Student: The target is an HTH arsR-type domain-containing protein from Bosea.

Target sequence: MSIADQAAGHAGRNALVFAALGDPTRLGIIMRLGARGPLSTMSLTSATQLSRQAIAKHLRALEDADLVHGKRGGRDKVWELRTERLEDVGAYLAQISAQWDRALGRLRDFVELERP

Starting binder: SKKRRRILKVLRKVDEVNAVELKPPGPALVLKKAKRVYDKKEYGLEAIAIAKSDEDDDNGNEELKSIVADLEAPAAVLGPAFDRVVKNFDALQ

Folding the sequences together gives this model.
């Protein structure tokens, strides 16, 4: 299986992640969870001008992309990052980056062989 | 030639992107990796555009066509959602 075939397989799985992170509010939630650790829906709501209902909708979209996990703590859900999922996305991006580096190296070599 | 120098100048910008050390843990690291991929994609496409301007007078430029295909295929796998993530991340910084 070629590196290109592996990248194509990962592209389908990671498209949902990029769609979820393409919203500034959802990206902000992810960044806050990364900086502060697990937070309740109420805590995440208080950091914004949005309603609790709007924040809950964003959190469900992030959970559907497997970026966060909500756990019932009685009165309110506590949300945390899915670190394994983030690591998988990072690995995918590293594969794409390496593929680009090899191709750009071929371009560099091609151009230098044509020197006067 | 001027064309060769232009391509190499663009590829040096890719070297500068790769030289930046990525340190923060968590989602910031993933987003910085995405930014790196995005910047290299944009520079790579610029270099391709310059390189393709020679197609009118080259003989046996099948190697260049192969190189261009290798650069365009990964760019096509990334889509506008990926670009939007990077732009949102840039706006936060």
């Amino acid at each position: 299986m070629s590196i290109a075939d592996q990248a194509a397989g990962h592209a389908g799985r990671n498209a949902l992640v990029f769609a979820a992170l393409g919203d500034p509010t959802r990206l902000g939630i992810i960044m806050r969870l990364g900086a502060r650790g697990p937070l309740s829906t109420m805590s995440l709501t208080s950091a914004t001008q949005l309603s609790r209902q709007a924040i809950a909708k964003h959190l469900r979209a992030l959970e559907d992309a497997d970026l966060v996990h909500g756990k019932r703590g009685g009165r309110d859900k506590v949300w945390e990052l899915r670190t394994e999922r983030l690591e998988d996305v990072g690995a995918y991006l590293a594969q794409i980056s390496a593929q680009w580096d090899r191709a750009l190296g071929r371009l560099r070599d091609f151009v230098e062989l044509e020197r006067p | 030639s001027k064309k060769r120098r232009r391509i190499l100048k663009v590829l040096r910008k890719v070297d500068e992107v790769n030289a930046v050390e990525l340190k923060p843990p968590g989602p910031a690291l993933v987003l910085k990796k995405a930014k790196r991929v995005y910047d290299k994609k944009e520079y790579g496409l610029e270099a391709i555009a310059i390189a393709k301007s020679d197609e009118d007078d080259d003989n046996g430029n099948e190697e260049l066509k192969s190189i261009v295909a290798d650069l365009e295929a990964p760019a096509a796998v990334l889509g506008p959602a990926f670009d939007r993530v990077v732009k949102n991340f840039d706006a936060l910084q």

Tutor: All structures and effects on binding here are computed predictions, not measurements.

Student: What does N to G at position 59 of the binder do?

Tutor: It is predicted to leave binding about the same. Neither residue makes a lasting contact with the target from this loop, so the starting binder remains the working design.

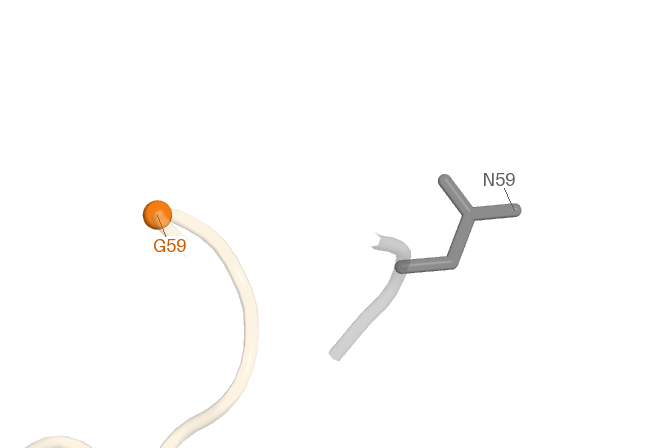
N to G at position 59, old binder overlaid on the new pose, with the old side chain gray, the new residue orange and no target residue (blue in other close-ups) near enough to show. The close-ups each come from a single predicted structure, whose polar contacts are dashed; the discussion ignores those that don't recur across predictions.

Student: How about R to E at position 4 with D to E at position 70?

Tutor: The pair is computed to be neutral and is not kept. E4 still lies against the target's V111 and E114, but loses arginine's backbone hydrogen bonds and brings a like charge near E114. E70 preserves the salt bridge to the target's R106 and adds contact with A103. Losses and gains may offset each other.

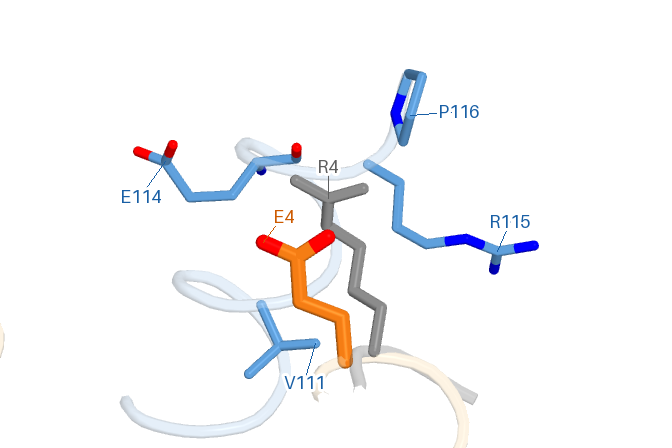
R to E at position 4, with target residues V111, E114, R115 and P116.

Student: And G to A at position 44?

Tutor: This mutation is predicted to improve binding. G44, in the binder's second helix, only grazes the target's L104, whereas A44 rests against the target's W100. The binder's L11 also gains contact with L104, though its L71 loses some with W100. The added methyl group probably fills space beside the tryptophan ring, and alanine generally steadies a helix better than glycine. This becomes the working design.

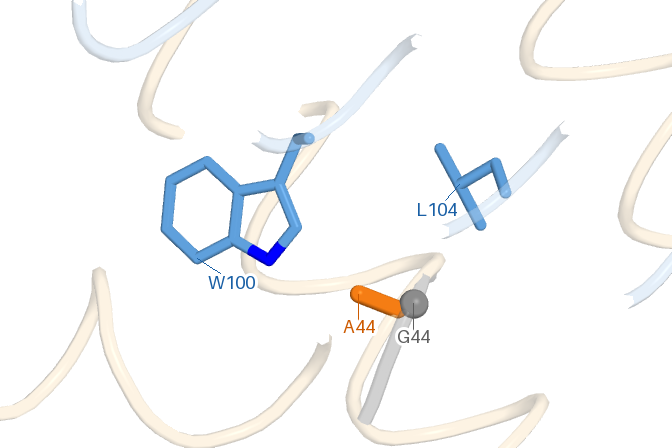
G to A at position 44, with target residues W100 and L104.

Student: What comes of E to L at position 63 plus P to Q at position 74?

Tutor: Together they are computed to be favorable. Both sit in the binder's third helix. L63 meets the target's F110 as the glutamate did, but offers the ring a nonpolar partner. Q74 keeps proline's contacts with the target's Q99 and W100 and adds a hydrogen bond to Q99; removing proline may also ease the helix. Elsewhere, the binder's R4 shifts its backbone hydrogen bond from the target's V111 to F110. Neither mutation can be credited alone, and both join A44 in the working design.

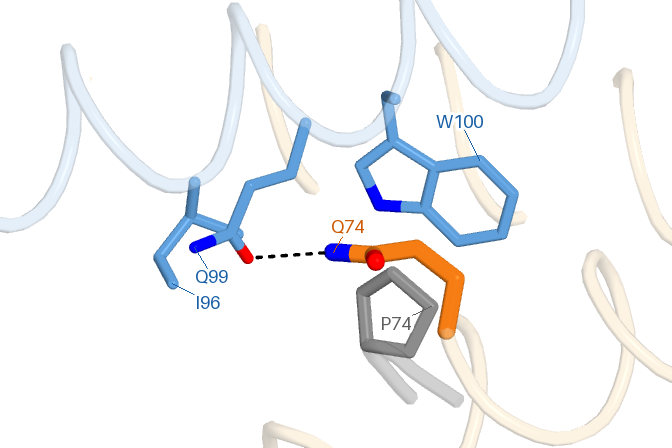
P to Q at position 74, with target residues I96, Q99 and W100.

Student: Suppose we combine N to G at position 59 with A to D at position 81?

Tutor: Predicted binding hardly moves, so the working design stands. G59 stays clear of the target. D81, in the fourth helix, keeps alanine's contact with the target's F18 and reaches A19, while the binder's R84 meets the target's G22. These extra contacts apparently add little.

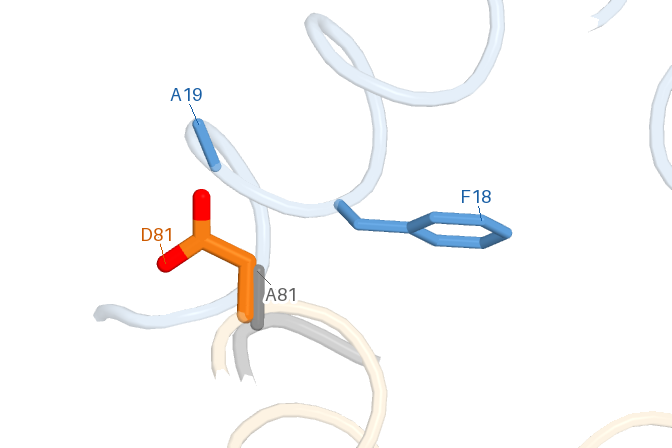
A to D at position 81, with target residues F18 and A19.

Student: What about L to K at position 8 and V to I at position 37?

Tutor: They are computed to make little difference and are set aside. K8 lies along the target's V111 and E112 as leucine did, plausibly using the hydrocarbon part of its side chain. I37 touches the same target residues as valine: L93, I96 and S97.

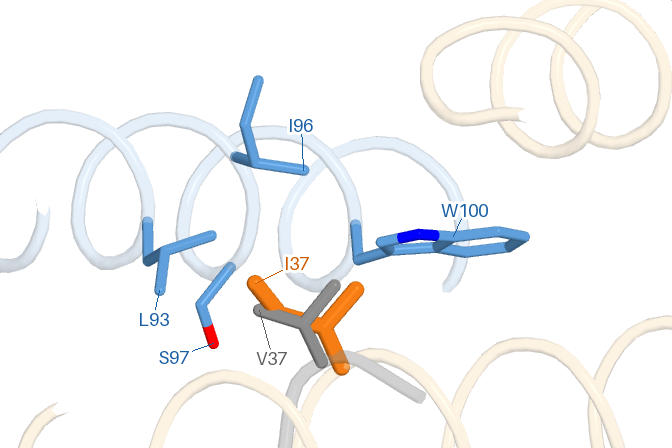
V to I at position 37, with target residues L93, I96, S97 and W100.

Student: How does D to E at position 70 fare with L to Y at position 92?

Tutor: No real change in binding is predicted, and neither is kept. E70 again holds the salt bridge to the target's R106. Y92 extends from the target's L27 to M31, but the binder's L31 loses its own contact with M31, so the ring may simply trade one contact for another.

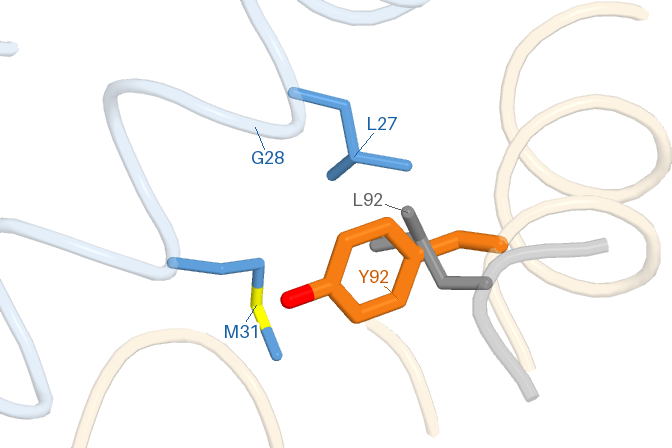
L to Y at position 92, with target residues L27, G28 and M31.

Student: And N to G at position 59 alone, on the present working design?

Tutor: It is computed to be neutral here too, and is left out. The loop residue has no stable target partner before or after.

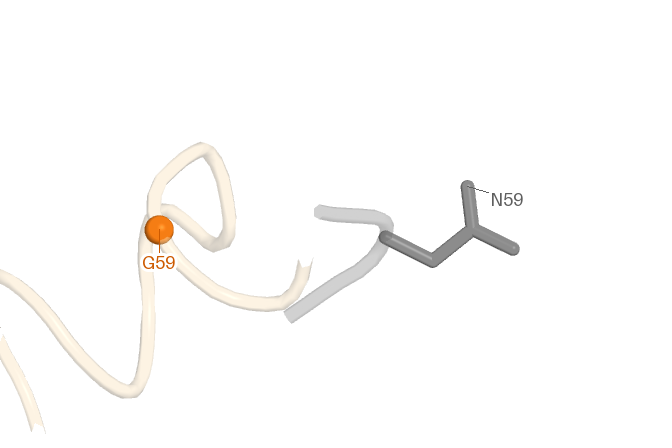
N to G at position 59, old binder overlaid on the new pose, with no target residue near enough to show.

Student: What does A to D at position 81 do by itself?

Tutor: Binding is predicted to stay level, so A81 remains. The aspartate touches the target's A19 as well as F18, and its charge seems to cost nothing, suggesting a partly exposed site.

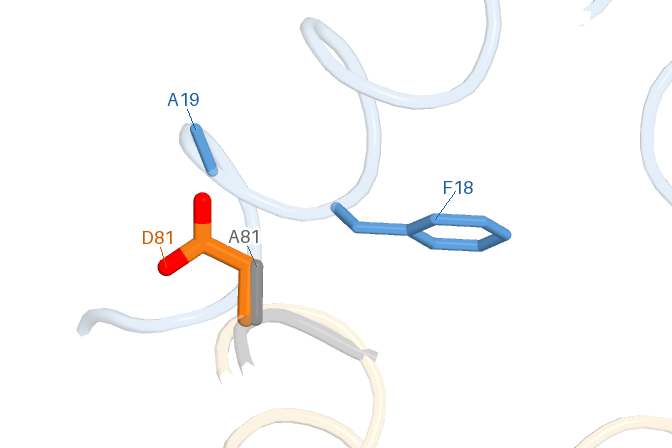
A to D at position 81, with target residues F18 and A19.

Student: What about L to I at position 63?

Tutor: The swap is computed to be neutral and is not adopted. Both side chains sit against the target's F110, which appears indifferent to where these similar nonpolar groups branch.

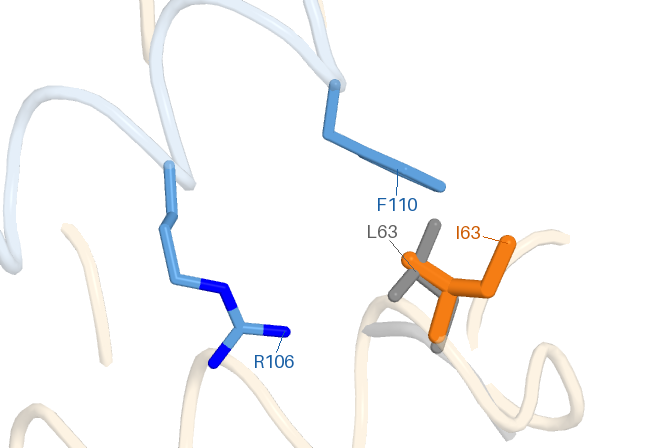
L to I at position 63, with target residues R106 and F110.

Student: And D to P at position 70?

Tutor: That is predicted to impair binding. The aspartate forms a salt bridge with the target's R106, which proline only brushes, and the binder's S66 loses its hydrogen bond to the same arginine. Proline also lacks the backbone NH that a helix relies on. Since candidates with glutamate here hold level, the lost charge, a distorted helix or both are likely causes. D70 stays.

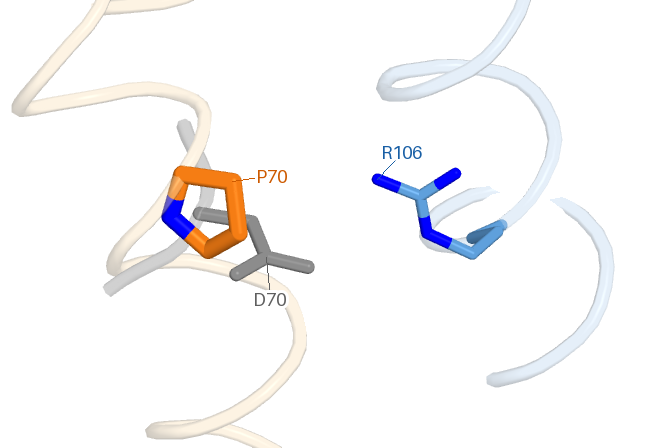
D to P at position 70, with target residue R106.

Student: How does the candidate with L to I at positions 8 and 92 do?

Tutor: Its predicted binding matches the working design's closely, so both leucines stay. I8 keeps the target's V111 but lets go of E112, and I92 still meets the target's L27. The nonpolar contacts survive, which may be enough.

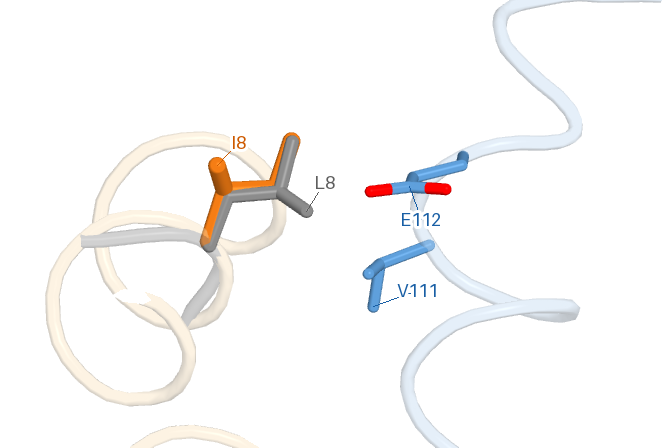
L to I at position 8, with target residues V111 and E112.

Student: What happens with K to S at position 33?

Tutor: The computed effect is negligible, and the mutation is dropped. K33 lies across the target's G90 and L93, while serine reaches only L93. The lysine has no salt bridge to lose, and its extra reach seems dispensable.

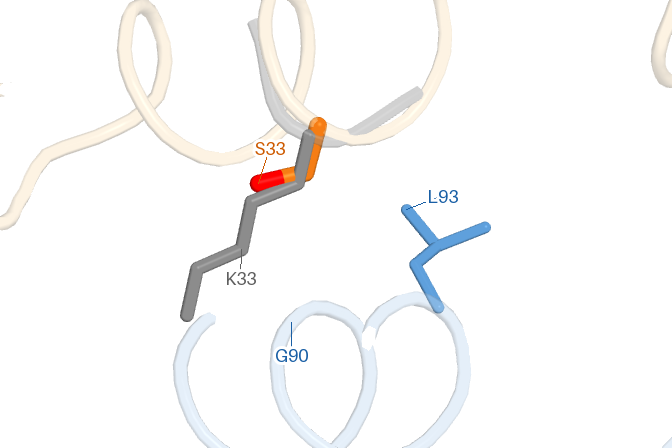
K to S at position 33, with target residues G90 and L93.

Student: What about N to D at position 18 together with K to S at position 40?

Tutor: This candidate is computed to be unfavorable and is discarded. The binder's N18 hydrogen-bonds to the target's D101, whereas D18 sets a negative charge beside it. K40 forms a salt bridge with D101, hydrogen-bonds to the target's S97 and leans on W100; serine maintains none of this. The acidic D101 thus loses its partners and gains a repelling neighbor, a likely explanation, though the two mutations' shares cannot be separated.

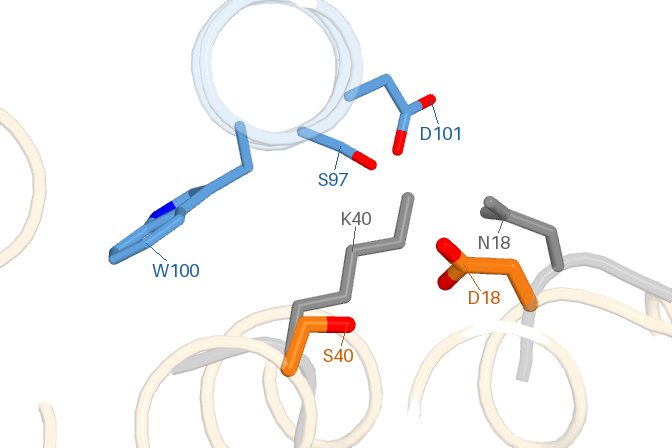
K to S at position 40 and N to D at position 18, with target residues S97, W100 and D101.

Student: And R to L at position 4 with K to M at position 41?

Tutor: The pair is predicted to impair binding, so the working design is unchanged. L4 touches the target's V111 and E114 but gives up arginine's contact and backbone hydrogen bond with F110. M41 meets the target's W100 as lysine did, although the neighboring K40 slips off that ring. The lost hydrogen bond may matter, but an earlier candidate with E4 holds level without one, so the blame is uncertain.

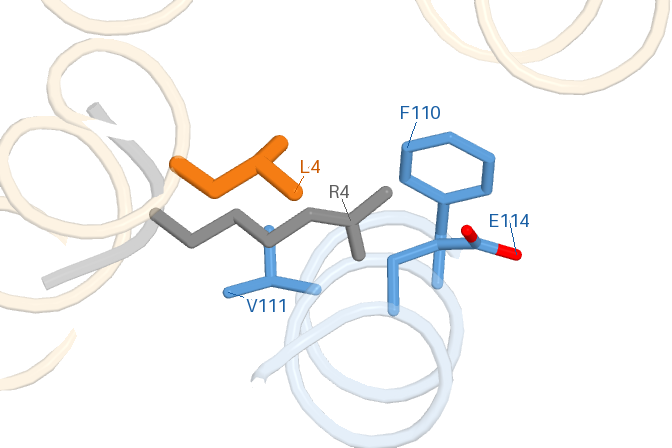
R to L at position 4, with target residues F110, V111 and E114.

Student: What does L to I at position 63 do alongside A to R at position 81?

Tutor: Binding is predicted to be much as before, and neither is carried forward. I63 stays on the target's F110, and R81 touches the target's F18 and A19, just as aspartate does. Position 81 appears to accept either charge.

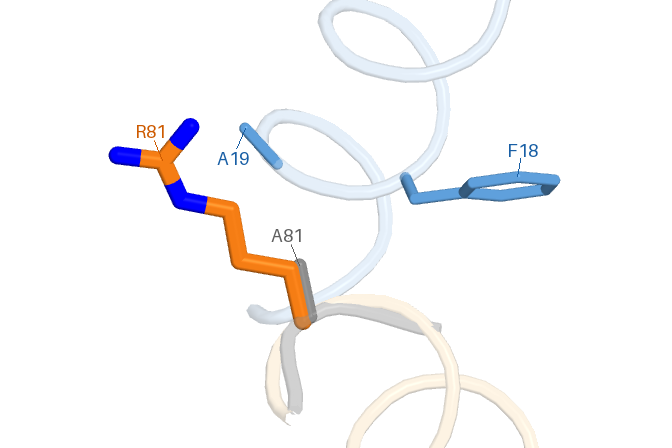
A to R at position 81, with target residues F18 and A19.

Student: How about L to K at position 11 and A to N at position 81?

Tutor: They are computed to be strongly unfavorable and are rejected. L11, in the binder's first helix, nestles among the target's L104, L107 and R108. K11 loses L107 and a backbone hydrogen bond to R108, and puts a positive charge near that arginine; the salt bridge from the binder's D15 to R108 disappears too. N81 makes the same contacts as the tolerated D81 and R81. That makes K11 the likelier cause, though no candidate isolates it.

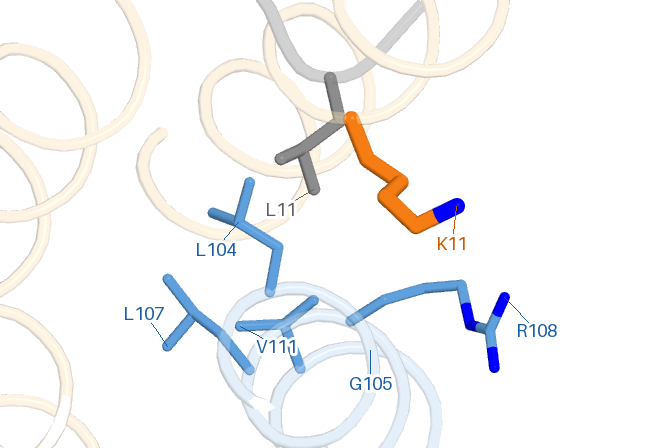
L to K at position 11, with target residues L104, G105, L107, R108 and V111.

Student: And L to F at position 71?

Tutor: This is predicted to impair binding, so L71 stays. Leucine fits among the target's W100, A103, L104 and L107. Phenylalanine no longer reaches L107, and contacts shift elsewhere, with the binder's R4 leaving the target's F110. The rigid ring may be too bulky here, nudging the helices out of their fit.

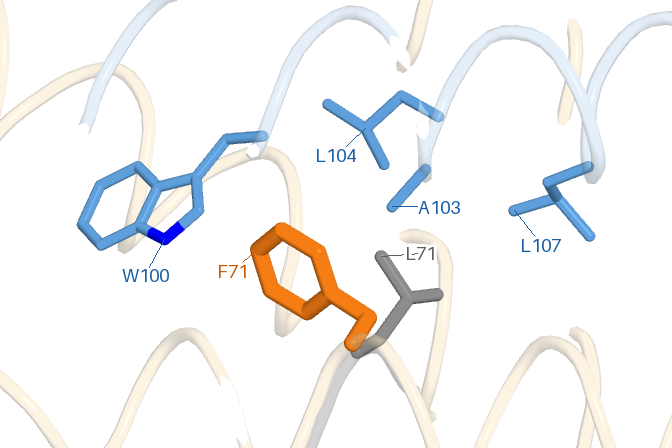
L to F at position 71, with target residues W100, A103, L104 and L107.

Student: Which design comes out best overall?

Tutor: The one with G to A at position 44, E to L at position 63 and P to Q at position 74. It is predicted to bind better than the start, with a confidently modelled interface.

Final binder: SKKRRRILKVLRKVDEVNAVELKPPGPALVLKKAKRVYDKKEYALEAIAIAKSDEDDDNGNELLKSIVADLEAQAAVLGPAFDRVVKNFDALQ

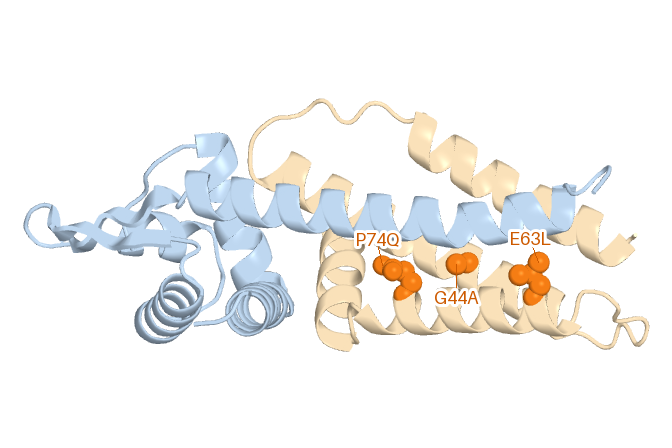
The final complex, with the target pale blue, the binder pale orange and the side chains that differ from the start as orange spheres.

Student: So what does this target want from a binder?

Tutor: The predictions favor close nonpolar contact along the target's helix from W100 to V111: leucine at binder positions 11 and 71, alanine at 44, and leucine or isoleucine at 63 against F110. Binder residues P27, V30, L31, F82 and V85 cover further nonpolar surface in the model, but their preferences are untested.

Around that core, the predictions favor complementary polar partners: an acid at binder position 70 for the target's R106, D15 for R108, N18 and K40 for D101, and Q74 for Q99, though much of this rests on modelled contacts or paired mutations. Binder positions 8, 33, 37, 59, 81 and 92 tolerate the substitutions tried, without predicted gain.

The predictions argue against proline at 70, an aromatic ring at 71, and L4 combined with M41. They also suggest avoiding like charges beside the target's D101 and, above all, R108.